The target was an ATPase AAA-type core domain-containing protein from Agrilactobacillus.

Target sequence: MNIALIGPHGVGKTILGKAAAKLTNLNYFSIDEARSQYFIKYGYDPRQAEQYIRQNDTVALFRYWKPYAIATMKEILPAKDSTLFDLGSGILIDPTDDEVADIQDLTAATNTRMILMLPSTDLATNKQILLKQGIYTEITEKFLTHYLSHHITKYIFYTEGHTKAENIDRLVTMIRDIQAV

Starting minibinder: QRERDRERINEVKGEIARIIFRIPFGIATMFILQIAAKLKPENHDEVLRALEELVERYSGEELEAALRELLERLQ

Every structure here was predicted, and every binding outcome was inferred from those predictions rather than measured.

Round 1 made the change I27→K in the binder's second helix, where isoleucine rested against target I135. Predicted binding was essentially unchanged, so the starting design remained the template. Lysine also lay against I135, probably because the hydrocarbon stretch of its side chain could stand in for isoleucine.

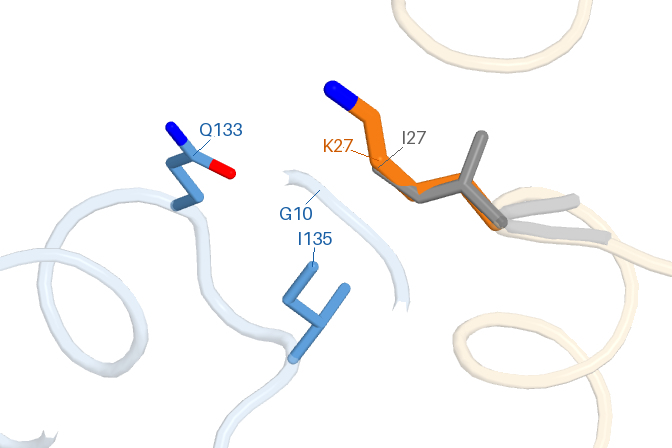
I27→K near target G10, Q133 and I135, with the old side chain gray, the new one orange and target residues blue. These views use one predicted model apiece and draw its polar contacts as dashes; the text follows the consensus of the predictions, so the two can differ.

Round 2 tried T29→W, replacing a small second-helix residue beside target W65. The modelled interaction got far weaker. Tryptophan touched target R35 and W65, but the backbone hydrogen bonds from binder N10 to target R54 and binder I20 to R35 disappeared. The bulky ring may have pushed the first helix out of position.

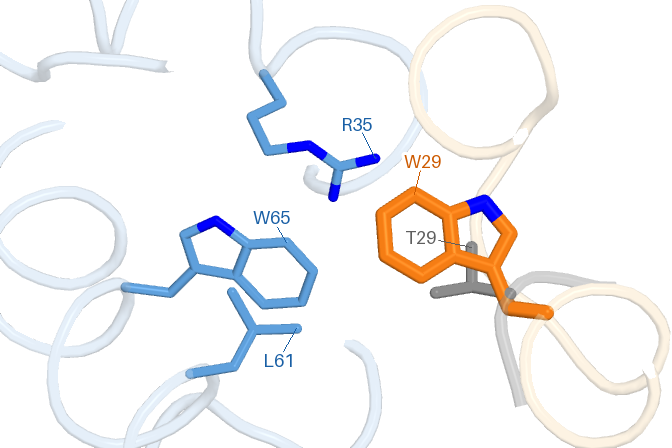
T29→W with target R35, L61 and W65.

Round 3 combined K13→W + F25→V. In the first helix, K13 touched target I53 and R54 and hydrogen-bonded to N56; the loop residue F25 contacted target H9, D32, R35, F62 and W65. The predicted effect was negative. Valine kept all those neighbours but H9, while tryptophan reached target E50 and lost the N56 bond. Binder R18's salt bridge to E50 also broke, and these polar losses may have outweighed the contacts gained.

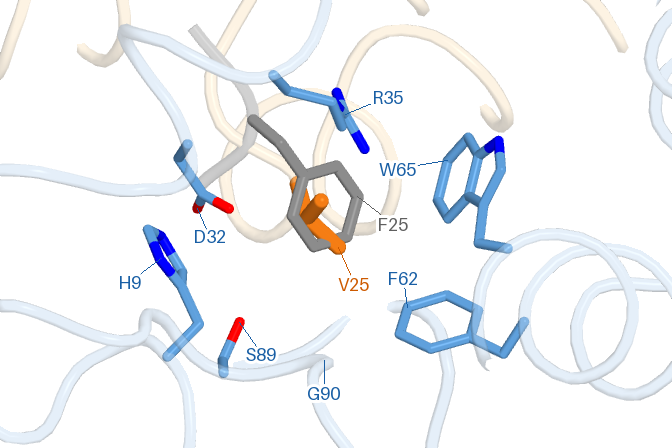
F25→V among target H9, D32, R35, F62 and W65.

In round 4, R18→E + Q34→K replaced the arginine paired with target E50 and a glutamine that touched target T137 and hydrogen-bonded to the G134 backbone. This was a poorer predicted binder. Glutamate only grazed target P46, and lysine only brushed G134, Y136 and T137. Placing an acid near E50 plausibly turned attraction into repulsion, though the lost hydrogen bond could also have mattered.

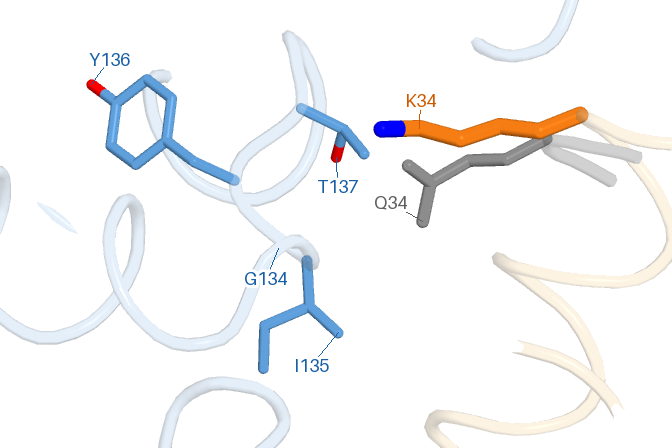
Q34→K beside target G134, I135, Y136 and T137.

Round 5 tested F25→S + E72→R. F25 lay among target H9, D32, R35, F62 and W65, whereas E72, in the fourth helix, had no lasting target contact. The pair was predicted to stabilize the complex and became the template. Serine only skimmed D32 and R72 stayed unengaged, but new hydrogen bonds joined the binder's G26 backbone to D32 and its T29 to R35. A small polar residue may have let the loop settle, although neither change was tested alone.

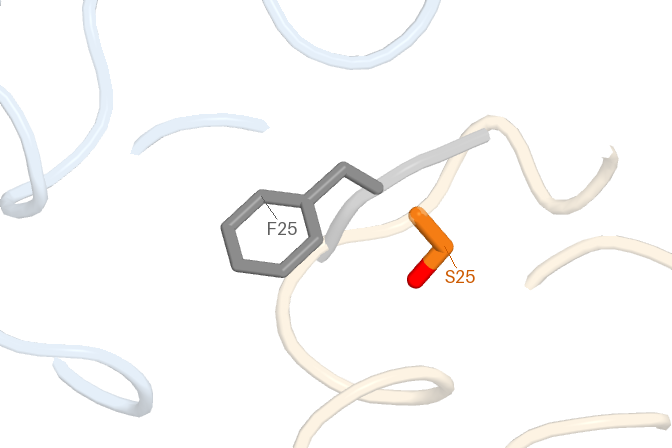
F25→S, with the old binder laid onto the new pose.

Round 6 introduced M30→I at a second-helix methionine nestled against target H9, F62, T137 and I139. The predicted effect was neutral, and the template kept methionine. Isoleucine exchanged I139 for target I135, which binder I27 ceased to lean on. This largely nonpolar patch seemed to accept either hydrophobic shape.

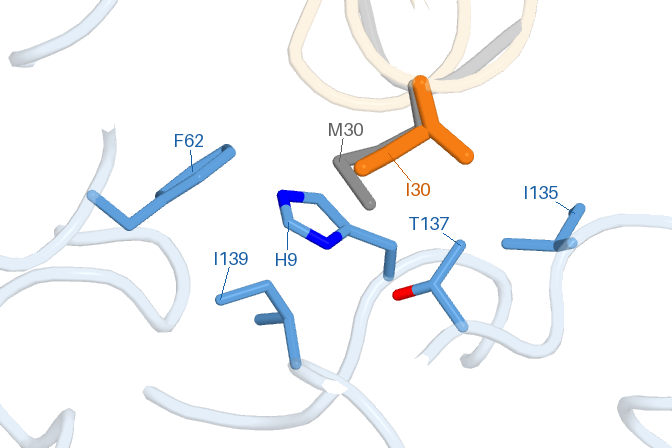
M30→I with target H9, F62, I135, T137 and I139.

Round 7 replaced two aromatic rings through F21→I + F31→I. F21 contacted target R35, S36, I40 and Y44, and F31 covered target G134 and I135. The result was a much poorer predicted binder. I21 made only glancing contact with S36 and Y44, and I31 retained just I135. The shorter, branched side chains probably lacked the reach to cover these surfaces.

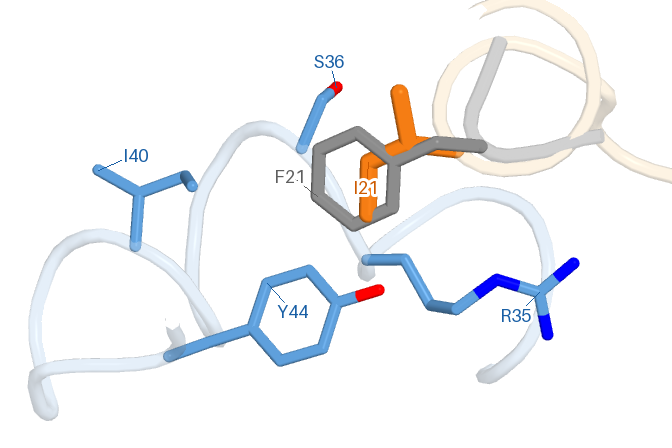
F21→I with target R35, S36, I40 and Y44.

Round 8 applied K13→G + A17→F + I27→M + R68→S. K13 had engaged target I53, R54 and N56, A17 sat against E50 and I53, I27 met I135, and R68 hydrogen-bonded to the target's Q133 backbone. The predicted effect was strongly negative. No reliable binding arrangement emerged, so crowding at position 17 and the loss of two hydrogen-bonding side chains remained only possible causes.

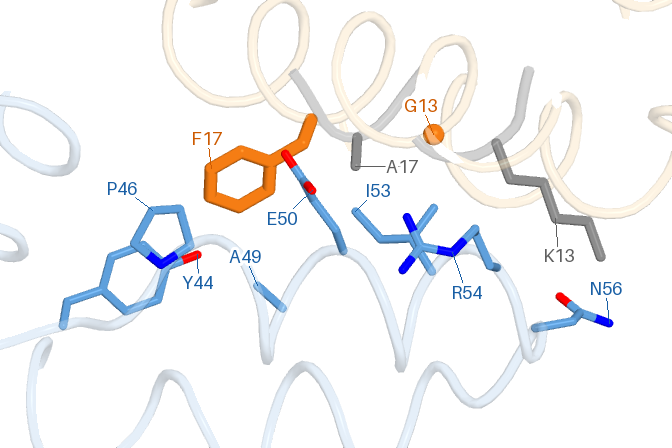
A17→F and K13→G near target E50, I53, R54 and N56.

Round 9 made P24→A in the binder loop, where proline leaned on target E33. The modelled interaction held steady, and the template was retained. Alanine touched E33 too, suggesting that this contact did not depend on proline's rigid ring.

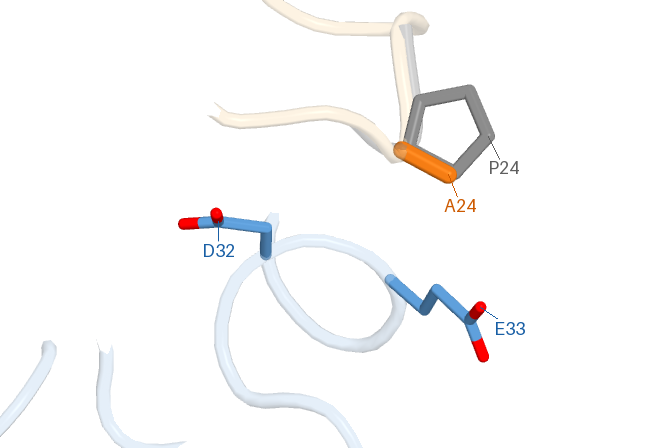
P24→A beside target D32 and E33.

Round 10 brought I27→T + M30→Y to the residues facing target I135 and the patch of H9, F62, T137 and I139, respectively. The modelled interaction got weaker. Threonine traded I135 for a hydrogen bond to the target's G10 backbone, while tyrosine gained I135 and lost T137. Burying polar groups costs them their bonds to water, and the new hydrogen bond may not have repaid that cost.

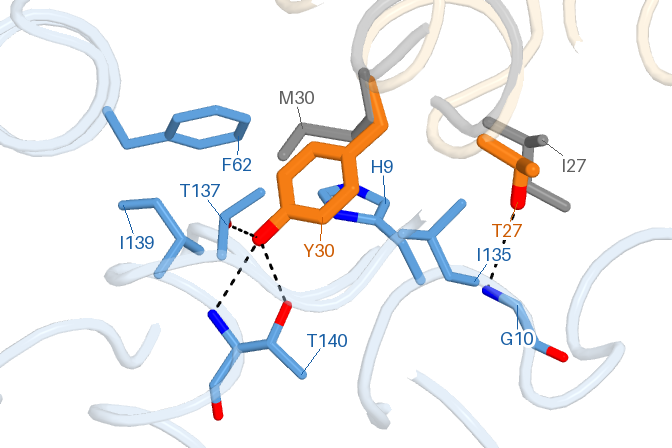
M30→Y and I27→T with target H9, G10, F62, I135 and I139.

Round 11 tried K13→D + G14→Q + I23→W + G26→K. K13 hydrogen-bonded to target R54 and N56, G14 grazed E50 and R54, and the backbones of I23 and G26 bonded to target R35 and D32, respectively. The set was predicted to destabilize the complex severely. The binder could not be placed with confidence, leaving no contacts to interpret. One possibility was that the glycine sites had little room for long side chains.

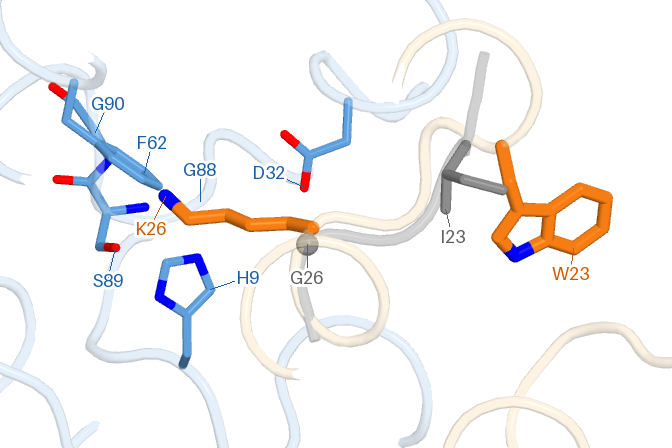
G26→K and I23→W, laid onto the earlier design's pose, near target H9, D32 and F62.

In round 12, R18→S + I27→H altered the binder's partners for target E50 and I135. Predicted binding weakened. Histidine kept I135, added target H9 and hydrogen-bonded to the G10 backbone, but serine made no lasting contact and binder A17 slipped away from target I53. As in round 4, losing the E50 salt bridge was a likely contributor.

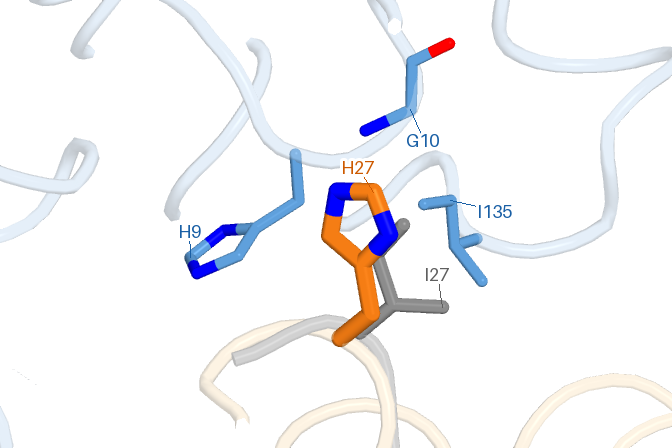
I27→H beside target H9, G10 and I135.

Round 13 paired G14→F + M30→R. The glycine lay just within reach of target E50 and R54, and the methionine occupied the patch around target F62 and I139. This was a far poorer predicted binder, with no trustworthy placement on the target. A ring in a tight space or a charge in a nonpolar patch could each have been responsible.

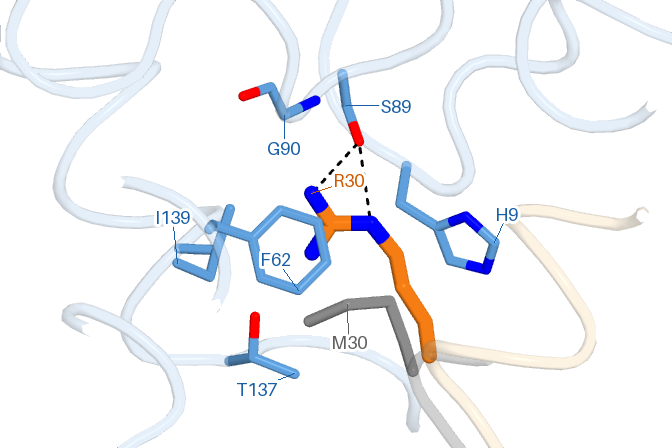
M30→R with target H9, F62, T137 and I139.

Round 14 made F21→E at the end of the first helix, where the ring touched target R35, S36, I40 and Y44. The modelled interaction got stronger, and this design became the template. Glutamate lay against target Y44 and P46 and hydrogen-bonded to Y44. Unlike the isoleucine of round 7, it could accept a bond from the tyrosine hydroxyl, which apparently more than replaced the ring's broader contact.

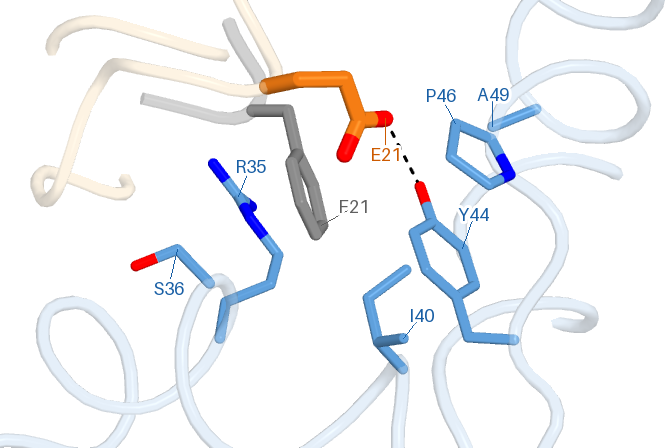
F21→E among target R35, S36, I40, Y44 and P46.

Round 15 tested I27→K + S59→P. By now I27 only brushed target H9, G10 and I135, and the loop residue S59 had no regular target partner. Predicted binding stayed about level, so neither change was kept. Lysine rested on I135 and proline stayed off the target, consistent with the tolerance for lysine in round 1.

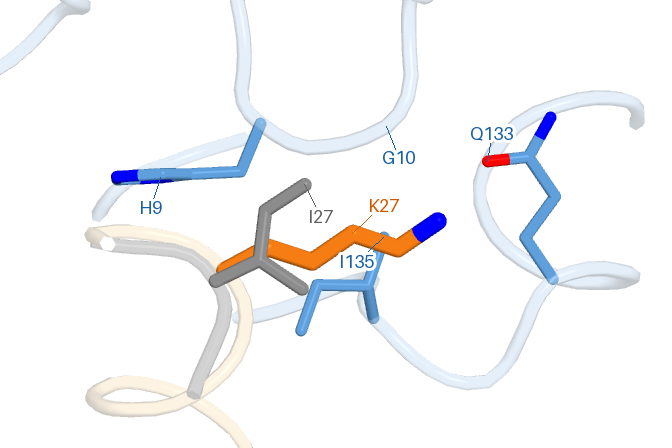
I27→K near target H9, G10, Q133 and I135.

Round 16 combined E21→T + R68→A, replacing the residues that hydrogen-bonded to target Y44 and the Q133 backbone. The predicted effect was sharply negative. Threonine merely skimmed target S36, Y44 and P46, and alanine made no lasting contact. Bonds from binder K13 to target N56 and binder I20 to target R35 also vanished, suggesting that shortening these two side chains loosened the wider interface.

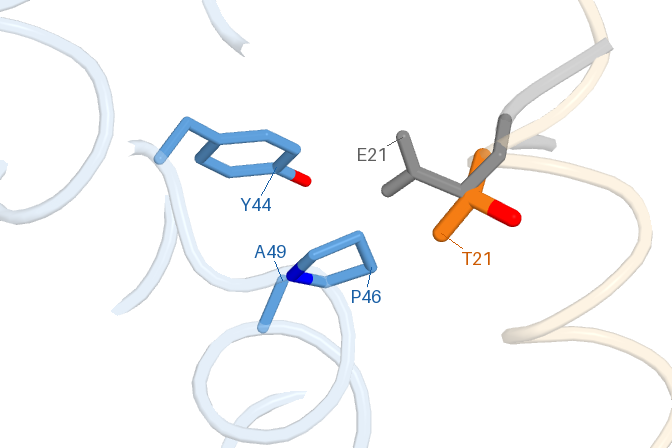
E21→T beside target Y44, P46 and A49.

Round 17 introduced K13→G + G14→S + P24→R + A37→V. K13 bonded to target R54 and N56, G14 grazed E50 and R54, P24 touched E33, and A37 just reached N56. The modelled interaction got much weaker. Serine and arginine formed hydrogen bonds to target E50 and S36, respectively, and valine pressed against N56. Those gains probably could not offset losing K13's bonds, binder R18's salt bridge, and the contacts of binder L33 and E61 with target I53 and I15.

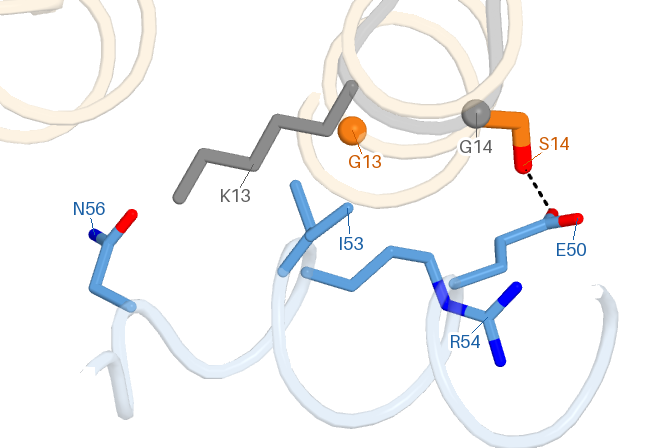
K13→G and G14→S with target E50, I53, R54 and N56.

Round 18 applied N10→S + I27→K + H44→A + D45→R. N10 touched target R54 and shared a backbone hydrogen bond with it, I27 brushed target H9, G10 and I135, and the third-helix residues H44 and D45 had no persistent contacts. The predicted effect was positive, and all four changes were kept. Serine added a further hydrogen bond to R54, lysine lay against I135, and binder R68 gained a bond to the target's K132 backbone and closer contact with Q133. Since I27→K had been neutral before, serine was a plausible contributor, but its effect was not isolated.

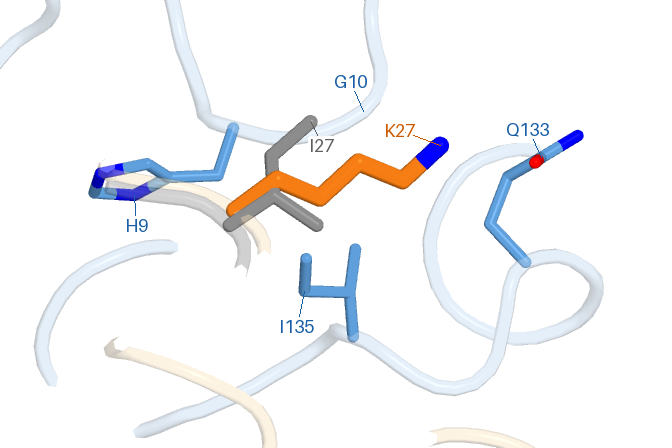
I27→K with target H9, G10, Q133 and I135.

The best design overall came from round 18 and was a far better predicted binder than the start. It carried N10→S + F21→E + F25→S + I27→K + H44→A + D45→R + E72→R.

Final sequence: QRERDRERISEVKGEIARIIERIPSGKATMFILQIAAKLKPENAREVLRALEELVERYSGEELEAALRELLRRLQ

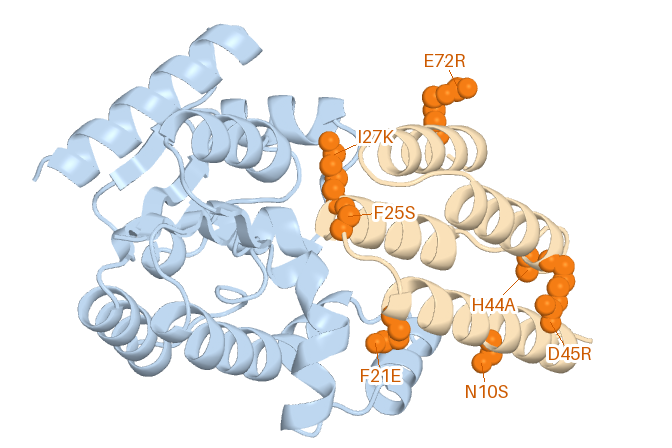
The whole final complex, with the target pale blue, the binder pale orange and side chains that differ from the start as orange spheres.

Against this target, the predictions favored a first helix with well-placed polar side chains: serine at 10 for target R54, lysine at 13 for N56, arginine at 18 for E50 and glutamate at 21 for Y44. Only the glutamate's benefit was shown by a lone change. They also favored small residues at binder positions 14, 17, 25, 26 and 29, with backbone hydrogen bonds from the loop region to target D32, E33 and R35.

Hydrophobic contact came from binder I20 against target W65, methionine or isoleucine at 30 against F62, binder F31 against I135, and binder L33 against I53, L61 and F62. Position 27 accepted isoleucine or lysine beside target I135, while binder Q34 met target T137 and binder R68 held the K132 and Q133 backbone.

The clearest thing to avoid was a bulky ring at 29. Combined changes also argued against replacing binder K13, R18 or R68, putting short branched residues at 21, or placing tyrosine or arginine at 30. New contacts did not by themselves signal stronger predicted binding, particularly when the established polar links were lost along the way.